# Substitutions in a minibinder against a DUF1902 protein

The target was a bacterial DUF1902 domain-containing protein.

Target sequence: MLSKDIRVEAFWDEEAQVWVASSDDVPGLITEADTMEHLMKKLKILIPELLQANGLLDEPGAVDIPIHLLGQWQEVIKTKSRNG

Starting binder sequence: EEEEEEEERAARSFRRAAEWAESKFARQADSVVANENRSAEEKAQIMQVVAAGFKEFMKRYAKRFLKELRELEEEQ

Predicted starting complex, target first:
Amino acid sequence: MLSKDIRVEAFWDEEAQVWVASSDDVPGLITEADTMEHLMKKLKILIPELLQANGLLDEPGAVDIPIHLLGQWQEVIKTKSRNG
Amino acid sequence: EEEEEEEERAARSFRRAAEWAESKFARQADSVVANENRSAEEKAQIMQVVAAGFKEFMKRYAKRFLKELRELEEEQ
């Protein structure tokens, strides 16, 4: 394992029906996709390109890039409230 | 009247996503500025990449917002 895995954070936008993703480890990465599967396919392309553009990756195929994708889903489940 | 409420909900969603993106931009920008291992010239280049990413996201998200409005009109 490299000294640090790349962490990608994603949240689900219920109104837009897409996952929105960004990473503090990949400057300039902010993108969206309708499923986590499609998001991962986009990330596999975007992350090496952006790391290379930032001078963090010399050759796109020279090293494996371990990533962790963390999805966040926020929702209010209303059951019934006595307090209103 | 209900179309107007749906349009406002779409606008709030766009605004919420824009605020989230601005938060991420600020964190990435702070990280670039704080990096003592890079020259000012390298930091400027990285900031250009960060700004370009944010701008492209906002363009795509705005297009999605406009497409949603168009689809609401077509359902009439």
């Amino acid at each position: 394992m490299l000294s640090k895995d790349i962490r990608v954070e994603a949240f689900w936008d219920e109104e837009a029906q897409v996952w929105v993703a960004s990473s503090d480890d990949v400057p300039g990465l902010i993108t969206e996709a309708d499923t986590m599967e499609h998001l991962m396919k986009k990330l596999k392309i975007l992350i090496p390109e952006l790391l290379q553009a930032n001078g963090l990756l010399d050759e796109p195929g020279a090293v494996d890039i371990p990533i962790h994708l963390l999805g966040q889903w926020q929702e209010v489940i209303k059951t019934k409230s006595r307090n209103g | 009247e209900e179309e107007e409420e749906e349009e406002e909900r779409a606008a709030r969603s766009f605004r919420r996503a824009a605020e989230w993106a601005e938060s991420k931009f600020a964190r990435q920008a702070d990280s670039v500025v704080a990096n003592e291992n890079r020259s000012a010239e390298e930091k400027a280049q990285i900031m250009q990449v960060v700004a370009a990413g944010f701008k492209e996201f906002m363009k795509r998200y705005a297009k999605r917002f406009l497409k949603e409005l168009r689809e609401l009109e077509e359902e009439q």

All structures and outcomes here were computed rather than measured, so real binding may differ.

## Step 1: G53K and R60M

The predicted effect of G53K and R60M, both in binder helix 2, was positive. Glycine had only grazed target G28 and I30, whereas lysine rested against G28. Methionine stayed against target E32, giving up arginine's salt bridge there but also its like-charge proximity to target K42. Neither substitution was tested alone, and both entered the parent sequence.

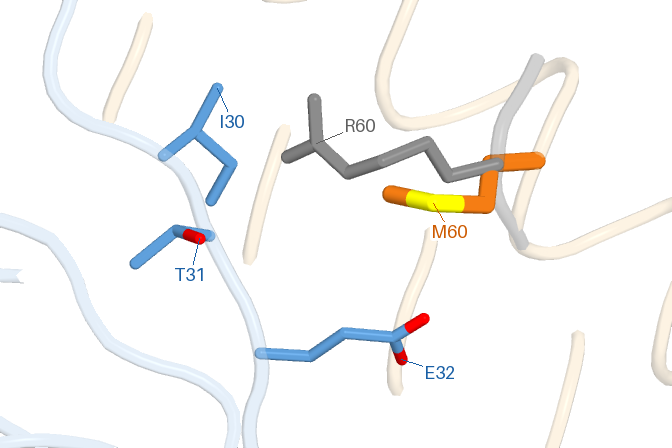
R60M beside target I30, T31 and E32, with the old side chain gray, the new one orange and target residues blue. Each close-up shows one of several predicted models, with close polar atoms joined by dashes; a bond that most other predictions lack is treated as absent in the text.

## Step 2: R27N and F57Y

R27N with F57Y gave a far poorer predicted binder and was discarded. In the parent sequence, R27 on helix 1 formed a salt bridge with target D24, while F57 on helix 2 covered target V20, I30, T31 and E32. The variant could not be placed reliably, leaving its contacts unknown.

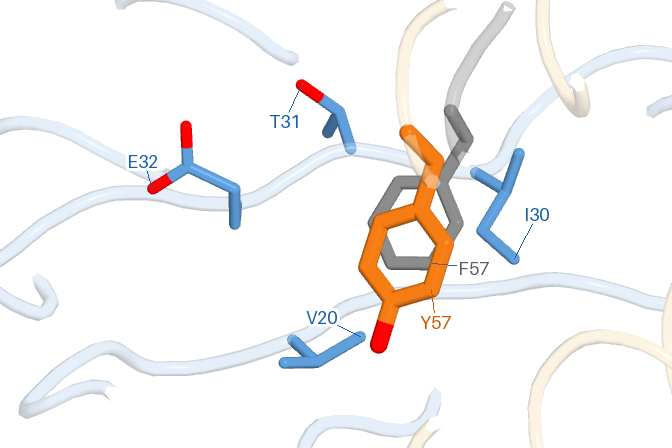
F57Y with target V20, I30, T31 and E32.

## Step 3: A17V and I46S

Predicted affinity rose with A17V and I46S, and both were kept. On helix 1, valine reached target F11, which alanine had scarcely met. On helix 2, serine replaced isoleucine's packing against target N54 with a hydrogen bond. Either match could have helped: more nonpolar surface for an aromatic ring, or a hydroxyl for an amide.

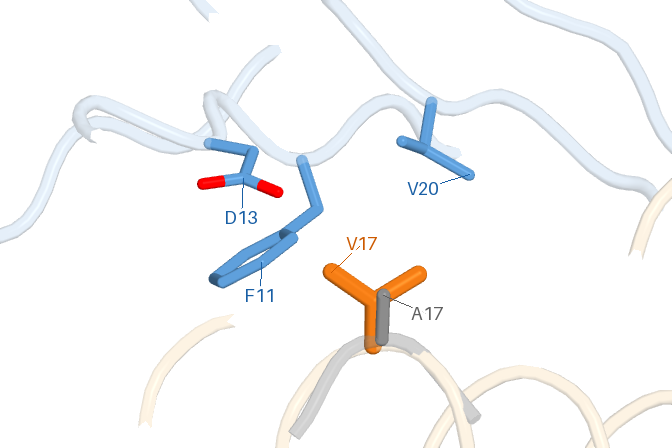
A17V near target F11, D13 and V20.

## Step 4: W20F and S31N

W20F and S31N, both in helix 1, left predicted binding about the same and were not adopted. Phenylalanine met target F11, V20, A21, S22 and I30 just as tryptophan had, suggesting that the smaller ring sufficed. Asparagine turned serine's marginal contact with target D24 into a hydrogen bond to its backbone.

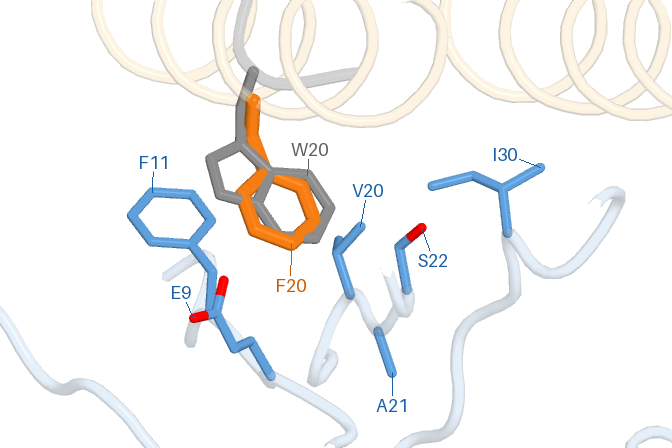
W20F among target F11, V20, A21, S22 and I30.

## Step 5: Q28Y and Y61L

Q28Y with Y61L was computed to be strongly unfavorable and was dropped. No reliable complex emerged. Binder Q28 had hydrogen-bonded to target S22 and the backbone of S23, G28 and L29, a network a bulky tyrosine probably could not reproduce. Binder Y61 had lain against target V18 and V20 and bonded to D13, using a hydroxyl that leucine lacks.

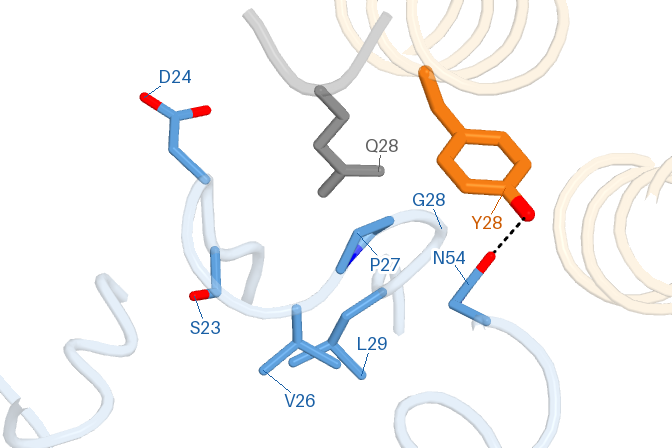
Q28Y beside target S23, P27, G28 and L29.

## Step 6: K24R and V32F

The helix 1 substitutions K24R and V32F were predicted to diminish binding, so the parent sequence stayed. Arginine preserved lysine's salt bridges to target E9 and D24, and phenylalanine met target P27 as valine had. However, binder Q28 lost its bond to the target L29 backbone, and binder R38 left target N54. The larger side chains may have disturbed the fit, despite some new packing along helix 2.

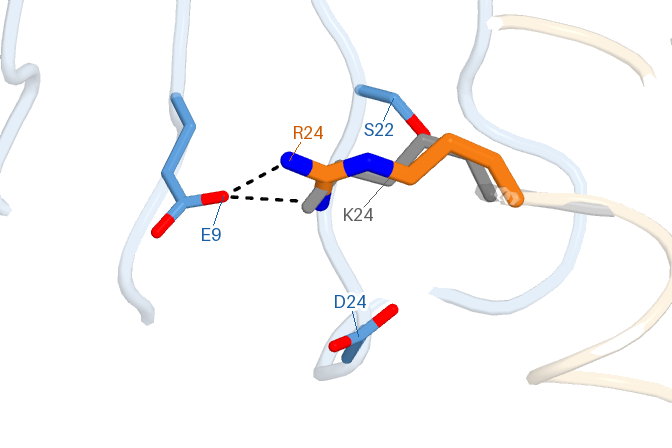
K24R with target E9, S22 and D24.

## Step 7: A10V and K24Q

Predicted affinity held steady with A10V and K24Q in helix 1, and neither was retained. Valine made fuller contact with target E15 than alanine had. Glutamine exchanged lysine's salt bridges for hydrogen bonds to target E9 and S22, while binder R27 paired with target E9. A positive charge at position 24 therefore seemed dispensable.

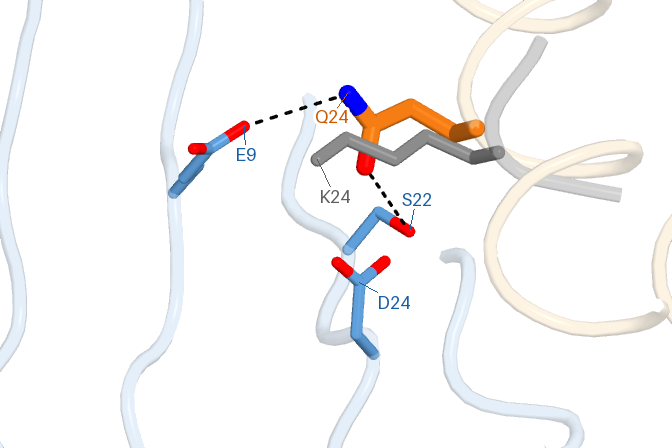
K24Q with target E9, S22 and D24.

## Step 8: V50T and M60R

V50T and M60R in helix 2 had a neutral predicted effect and were set aside. Threonine leaned on target G28, where valine had met P27. Arginine restored the salt bridge to target E32 without a net gain, suggesting little preference between methionine and arginine here, unless the two substitutions offset each other.

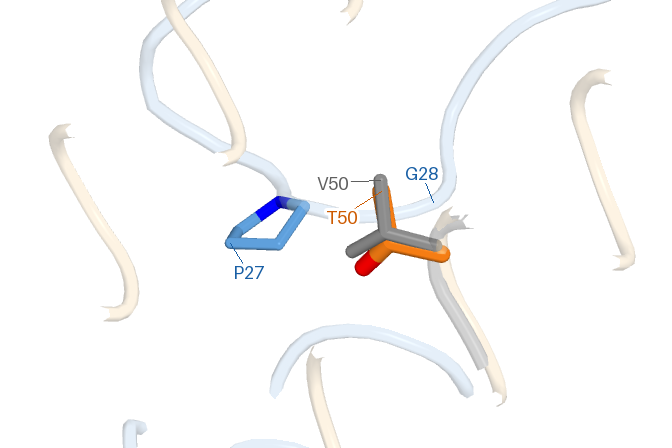
V50T next to target P27 and G28.

## Step 9: S13Y, R16Y, K53E and Y61I

Predicted affinity fell sharply with S13Y, R16Y, K53E and Y61I, and all were rejected. Binder S13 and Y61 had both hydrogen-bonded to target D13, binder K53 had rested on target G28, and binder R16 had no consistent partner. Changing both groups bonded to D13 may have been costly, but the variant's placement was too uncertain to tell.

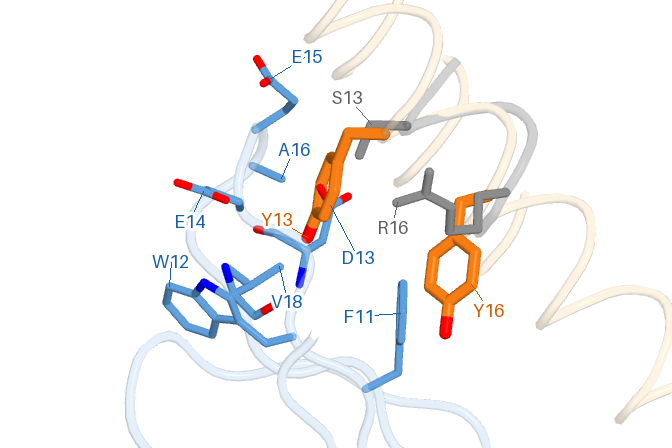
S13Y and R16Y overlaid on the parent's pose, near target F11, D13 and E15.

## Step 10: R9K, S13D, R27M and F57H

The variant carrying R9K, S13D, R27M and F57H was a much poorer predicted binder and went no further. It had no dependable bound arrangement. Binder R9 and R27 had contacted target E15 and D24, respectively. Aspartate at binder position 13 could have repelled target D13 and E15, and histidine probably suited target V20 and I30 less well than the more hydrophobic phenylalanine.

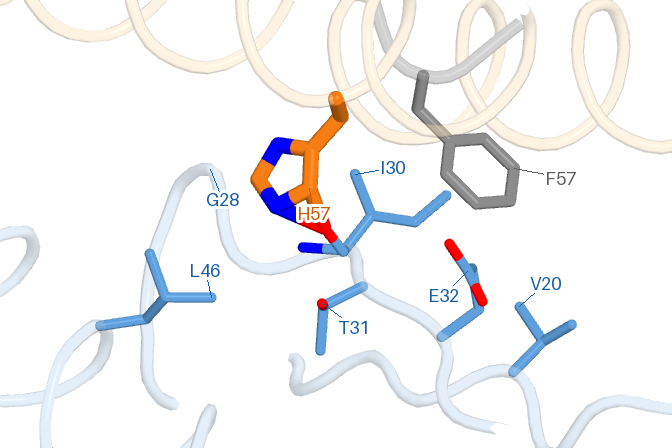
F57H among target V20, I30, T31 and E32.

## Step 11: V17A and F57L

V17A and F57L had a strongly negative predicted effect, leaving the parent sequence in place. Both shrank side chains that had covered nonpolar target surface, at F11 and at V20 and I30 respectively. Lost packing was a plausible cause, although no trustworthy complex was available to show it.

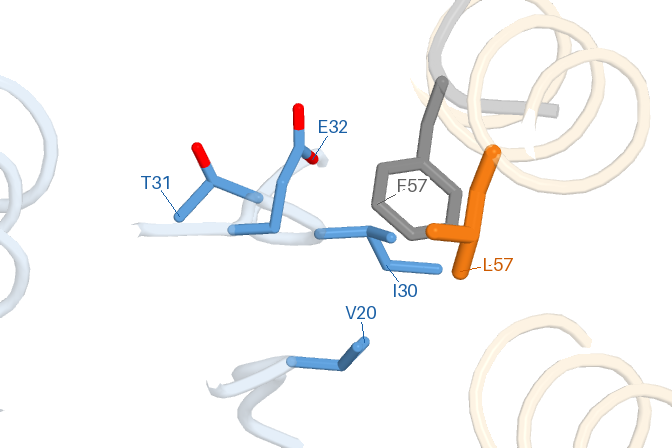
F57L facing target V20, I30, T31 and E32.

## Step 12: R9N, R16F, W20H and Y61E

Together, R9N, R16F, W20H and Y61E were predicted to diminish binding greatly and were discarded. Glutamate replaced tyrosine's hydrogen bond and packing with a negative charge near target D13 and E32. Histidine kept target F11 and bonded to S22, but lost tryptophan's contacts with target V20, A21 and I30. Asparagine largely withdrew from target E15. Repulsion and lost packing probably outweighed the new contact between binder F16 and target F11.

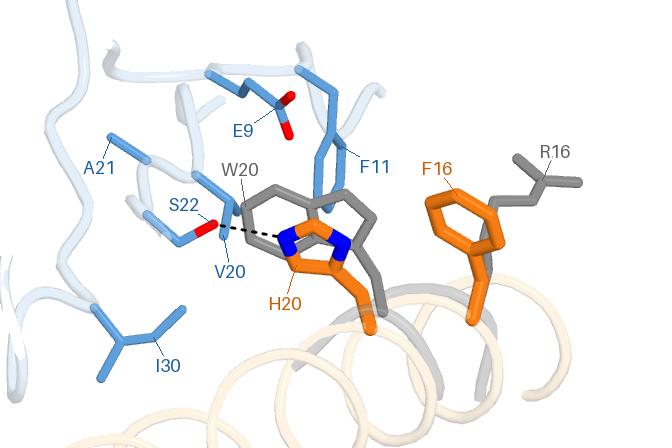
W20H and R16F around target F11, V20, S22 and I30.

## Step 13: R27Y, V50I, F54T and E68V

R27Y, V50I, F54T and E68V were computed to be unfavorable as a set and were not kept. Tyrosine maintained contact with target D24, isoleucine spanned target P27 and G28, and valine removed a like charge near target E15. Threonine, however, hardly reached target I30, which binder F54 had covered. That gap may have contributed, along with the loss of bonds from binder K24 to target E9 and from binder Q28 to target S22.

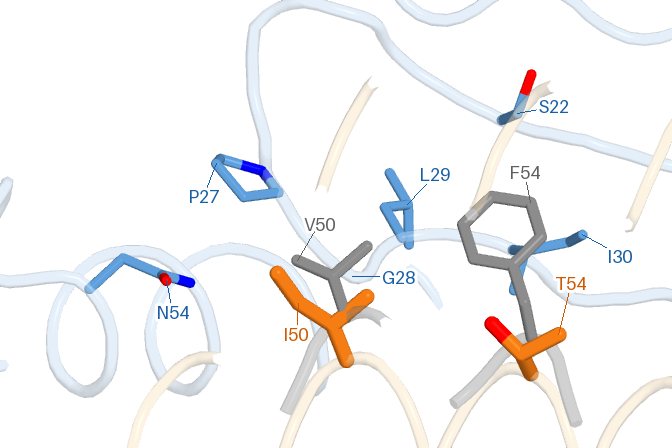
V50I and F54T near target P27, G28 and I30.

## Step 14: S31D and E68Q

S31D and E68Q made little difference to predicted affinity, and the parent sequence stood. Aspartate on helix 1 found no lasting partner, where serine had brushed target D24. Glutamine on helix 2 removed the negative charge near target E15 but made only faint contact, so that repulsion may have been minor.

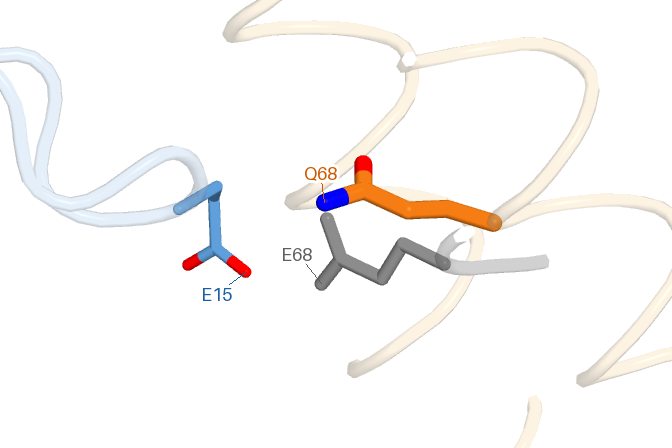
E68Q beside target E15.

## Step 15: W20L, A21M, K24R and F57M

With W20L, A21M, K24R and F57M, predicted affinity fell steeply, and none was carried forward. The complex could not be modelled with confidence. The set removed both aromatic side chains that had shared target V20 and I30, and flexible aliphatic groups may have been poor replacements. It also added bulk at binder A21, close to target I30, while conserving the charge facing target E9 and D24.

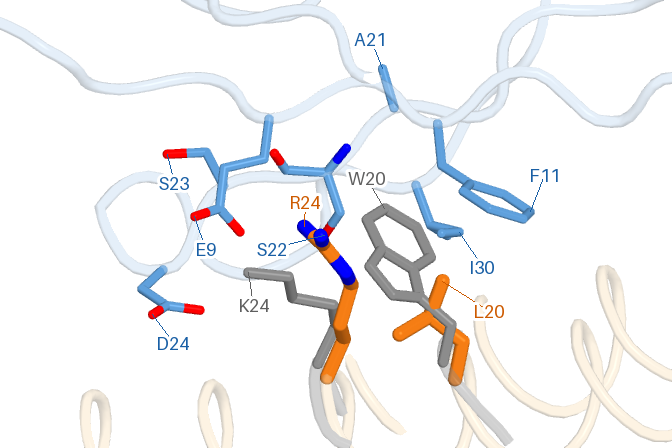
W20L and K24R overlaid on the parent's pose, with target E9, F11, D24 and I30.

## Step 16: K53D and F57W

K53D plus F57W, both in helix 2, produced a far poorer predicted binder that was rejected. Its position on the target was unresolved. Tryptophan may have been too large for phenylalanine's site over target V20, I30, T31 and E32. Aspartate also shortened the side chain that had reached target G28 and reversed its charge.

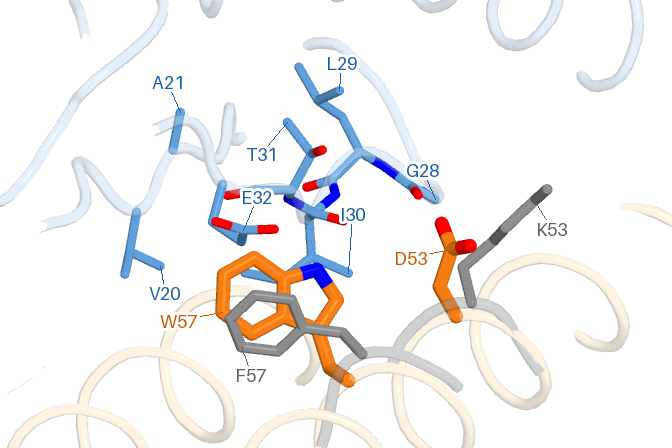
F57W and K53D overlaid on the parent's pose, with target V20, G28, I30 and E32.

## Step 17: R9D and V50G

The predicted effect of R9D and V50G was negative, and both were dropped. On helix 1, aspartate put a like charge beside target E15, where arginine had rested. On helix 2, glycine gave up valine's contact with target P27 and only skimmed G28. Repulsion, lost packing or glycine's low helix propensity could each have contributed.

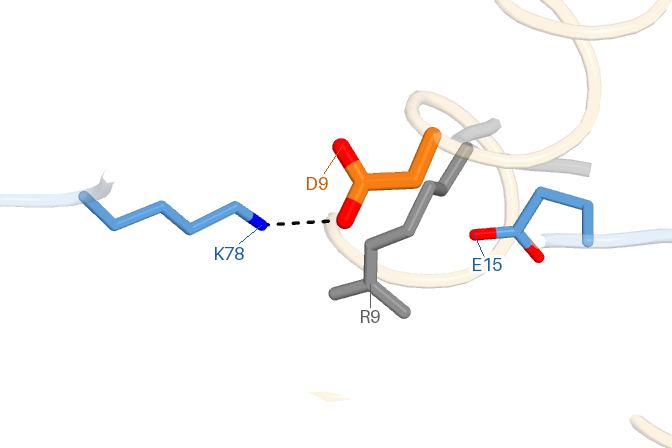
R9D with target E15 and K78.

## Step 18: W20F, K24S, S31N and V49I

W20F, K24S, S31N and V49I were predicted to boost binding, and all were adopted. Phenylalanine preserved tryptophan's contacts, and asparagine again bonded to the target D24 backbone. Serine gave up lysine's salt bridges to target E9 and D24. On helix 2, isoleucine reached target A53 and N54, where valine had lacked a stable contact, and binder Q45 gained a bond to the target A53 backbone. Since W20F with S31N had been neutral in step 4, K24S, V49I or the full combination probably made the difference.

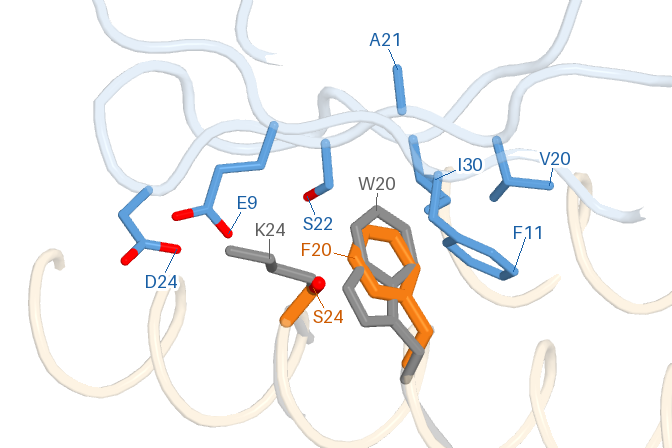
W20F and K24S among target E9, F11, V20, S22, D24 and I30.

## The final design

Step 18 gave the best design, a far better predicted binder than the start. It carried A17V, W20F, K24S, S31N, I46S, V49I, G53K and R60M.

Final sequence: EEEEEEEERAARSFRRVAEFAESSFARQADNVVANENRSAEEKAQSMQIVAAKFKEFMKMYAKRFLKELRELEEEQ

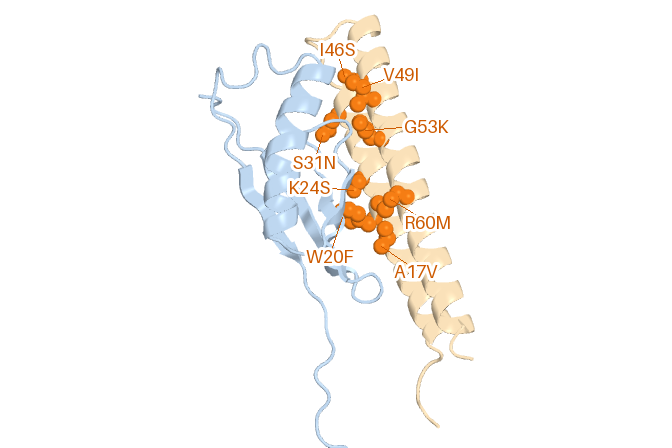
The final complex, with the target pale blue, the binder pale orange and side chains that differ from the start as orange spheres.

## What the predictions favored

Substitutions always came in groups, so preferences at single positions are inferences. The predictions favored an aromatic core over target F11, V18, V20 and I30. The binder supplied phenylalanine or tryptophan at position 20, phenylalanine at 57 and tyrosine at 61, supported by V17 and F54. Every variant that replaced binder F57 or Y61 was a far poorer predicted binder, even with another aromatic residue at 57.

Around that core, the favored designs used neutral hydrogen-bonding groups. Binder S13 and Y61 met target D13, binder Q28 met target S22 and the following loop backbone, and binder S46 met target N54. Binder V32 and V50 offered compact nonpolar surfaces to target P27, while the longer I49 and K53 reached target A53 and G28, respectively. Salt bridges from binder positions 24 and 60 appeared optional.

The predictions argued against acidic side chains at binder positions 9, 13 and 61, near target D13, E15 and E32, and less clearly at 53. They also disfavored variants with leucine or histidine at binder position 20, a bulky ring at 28, glycine at 50 or threonine at 54.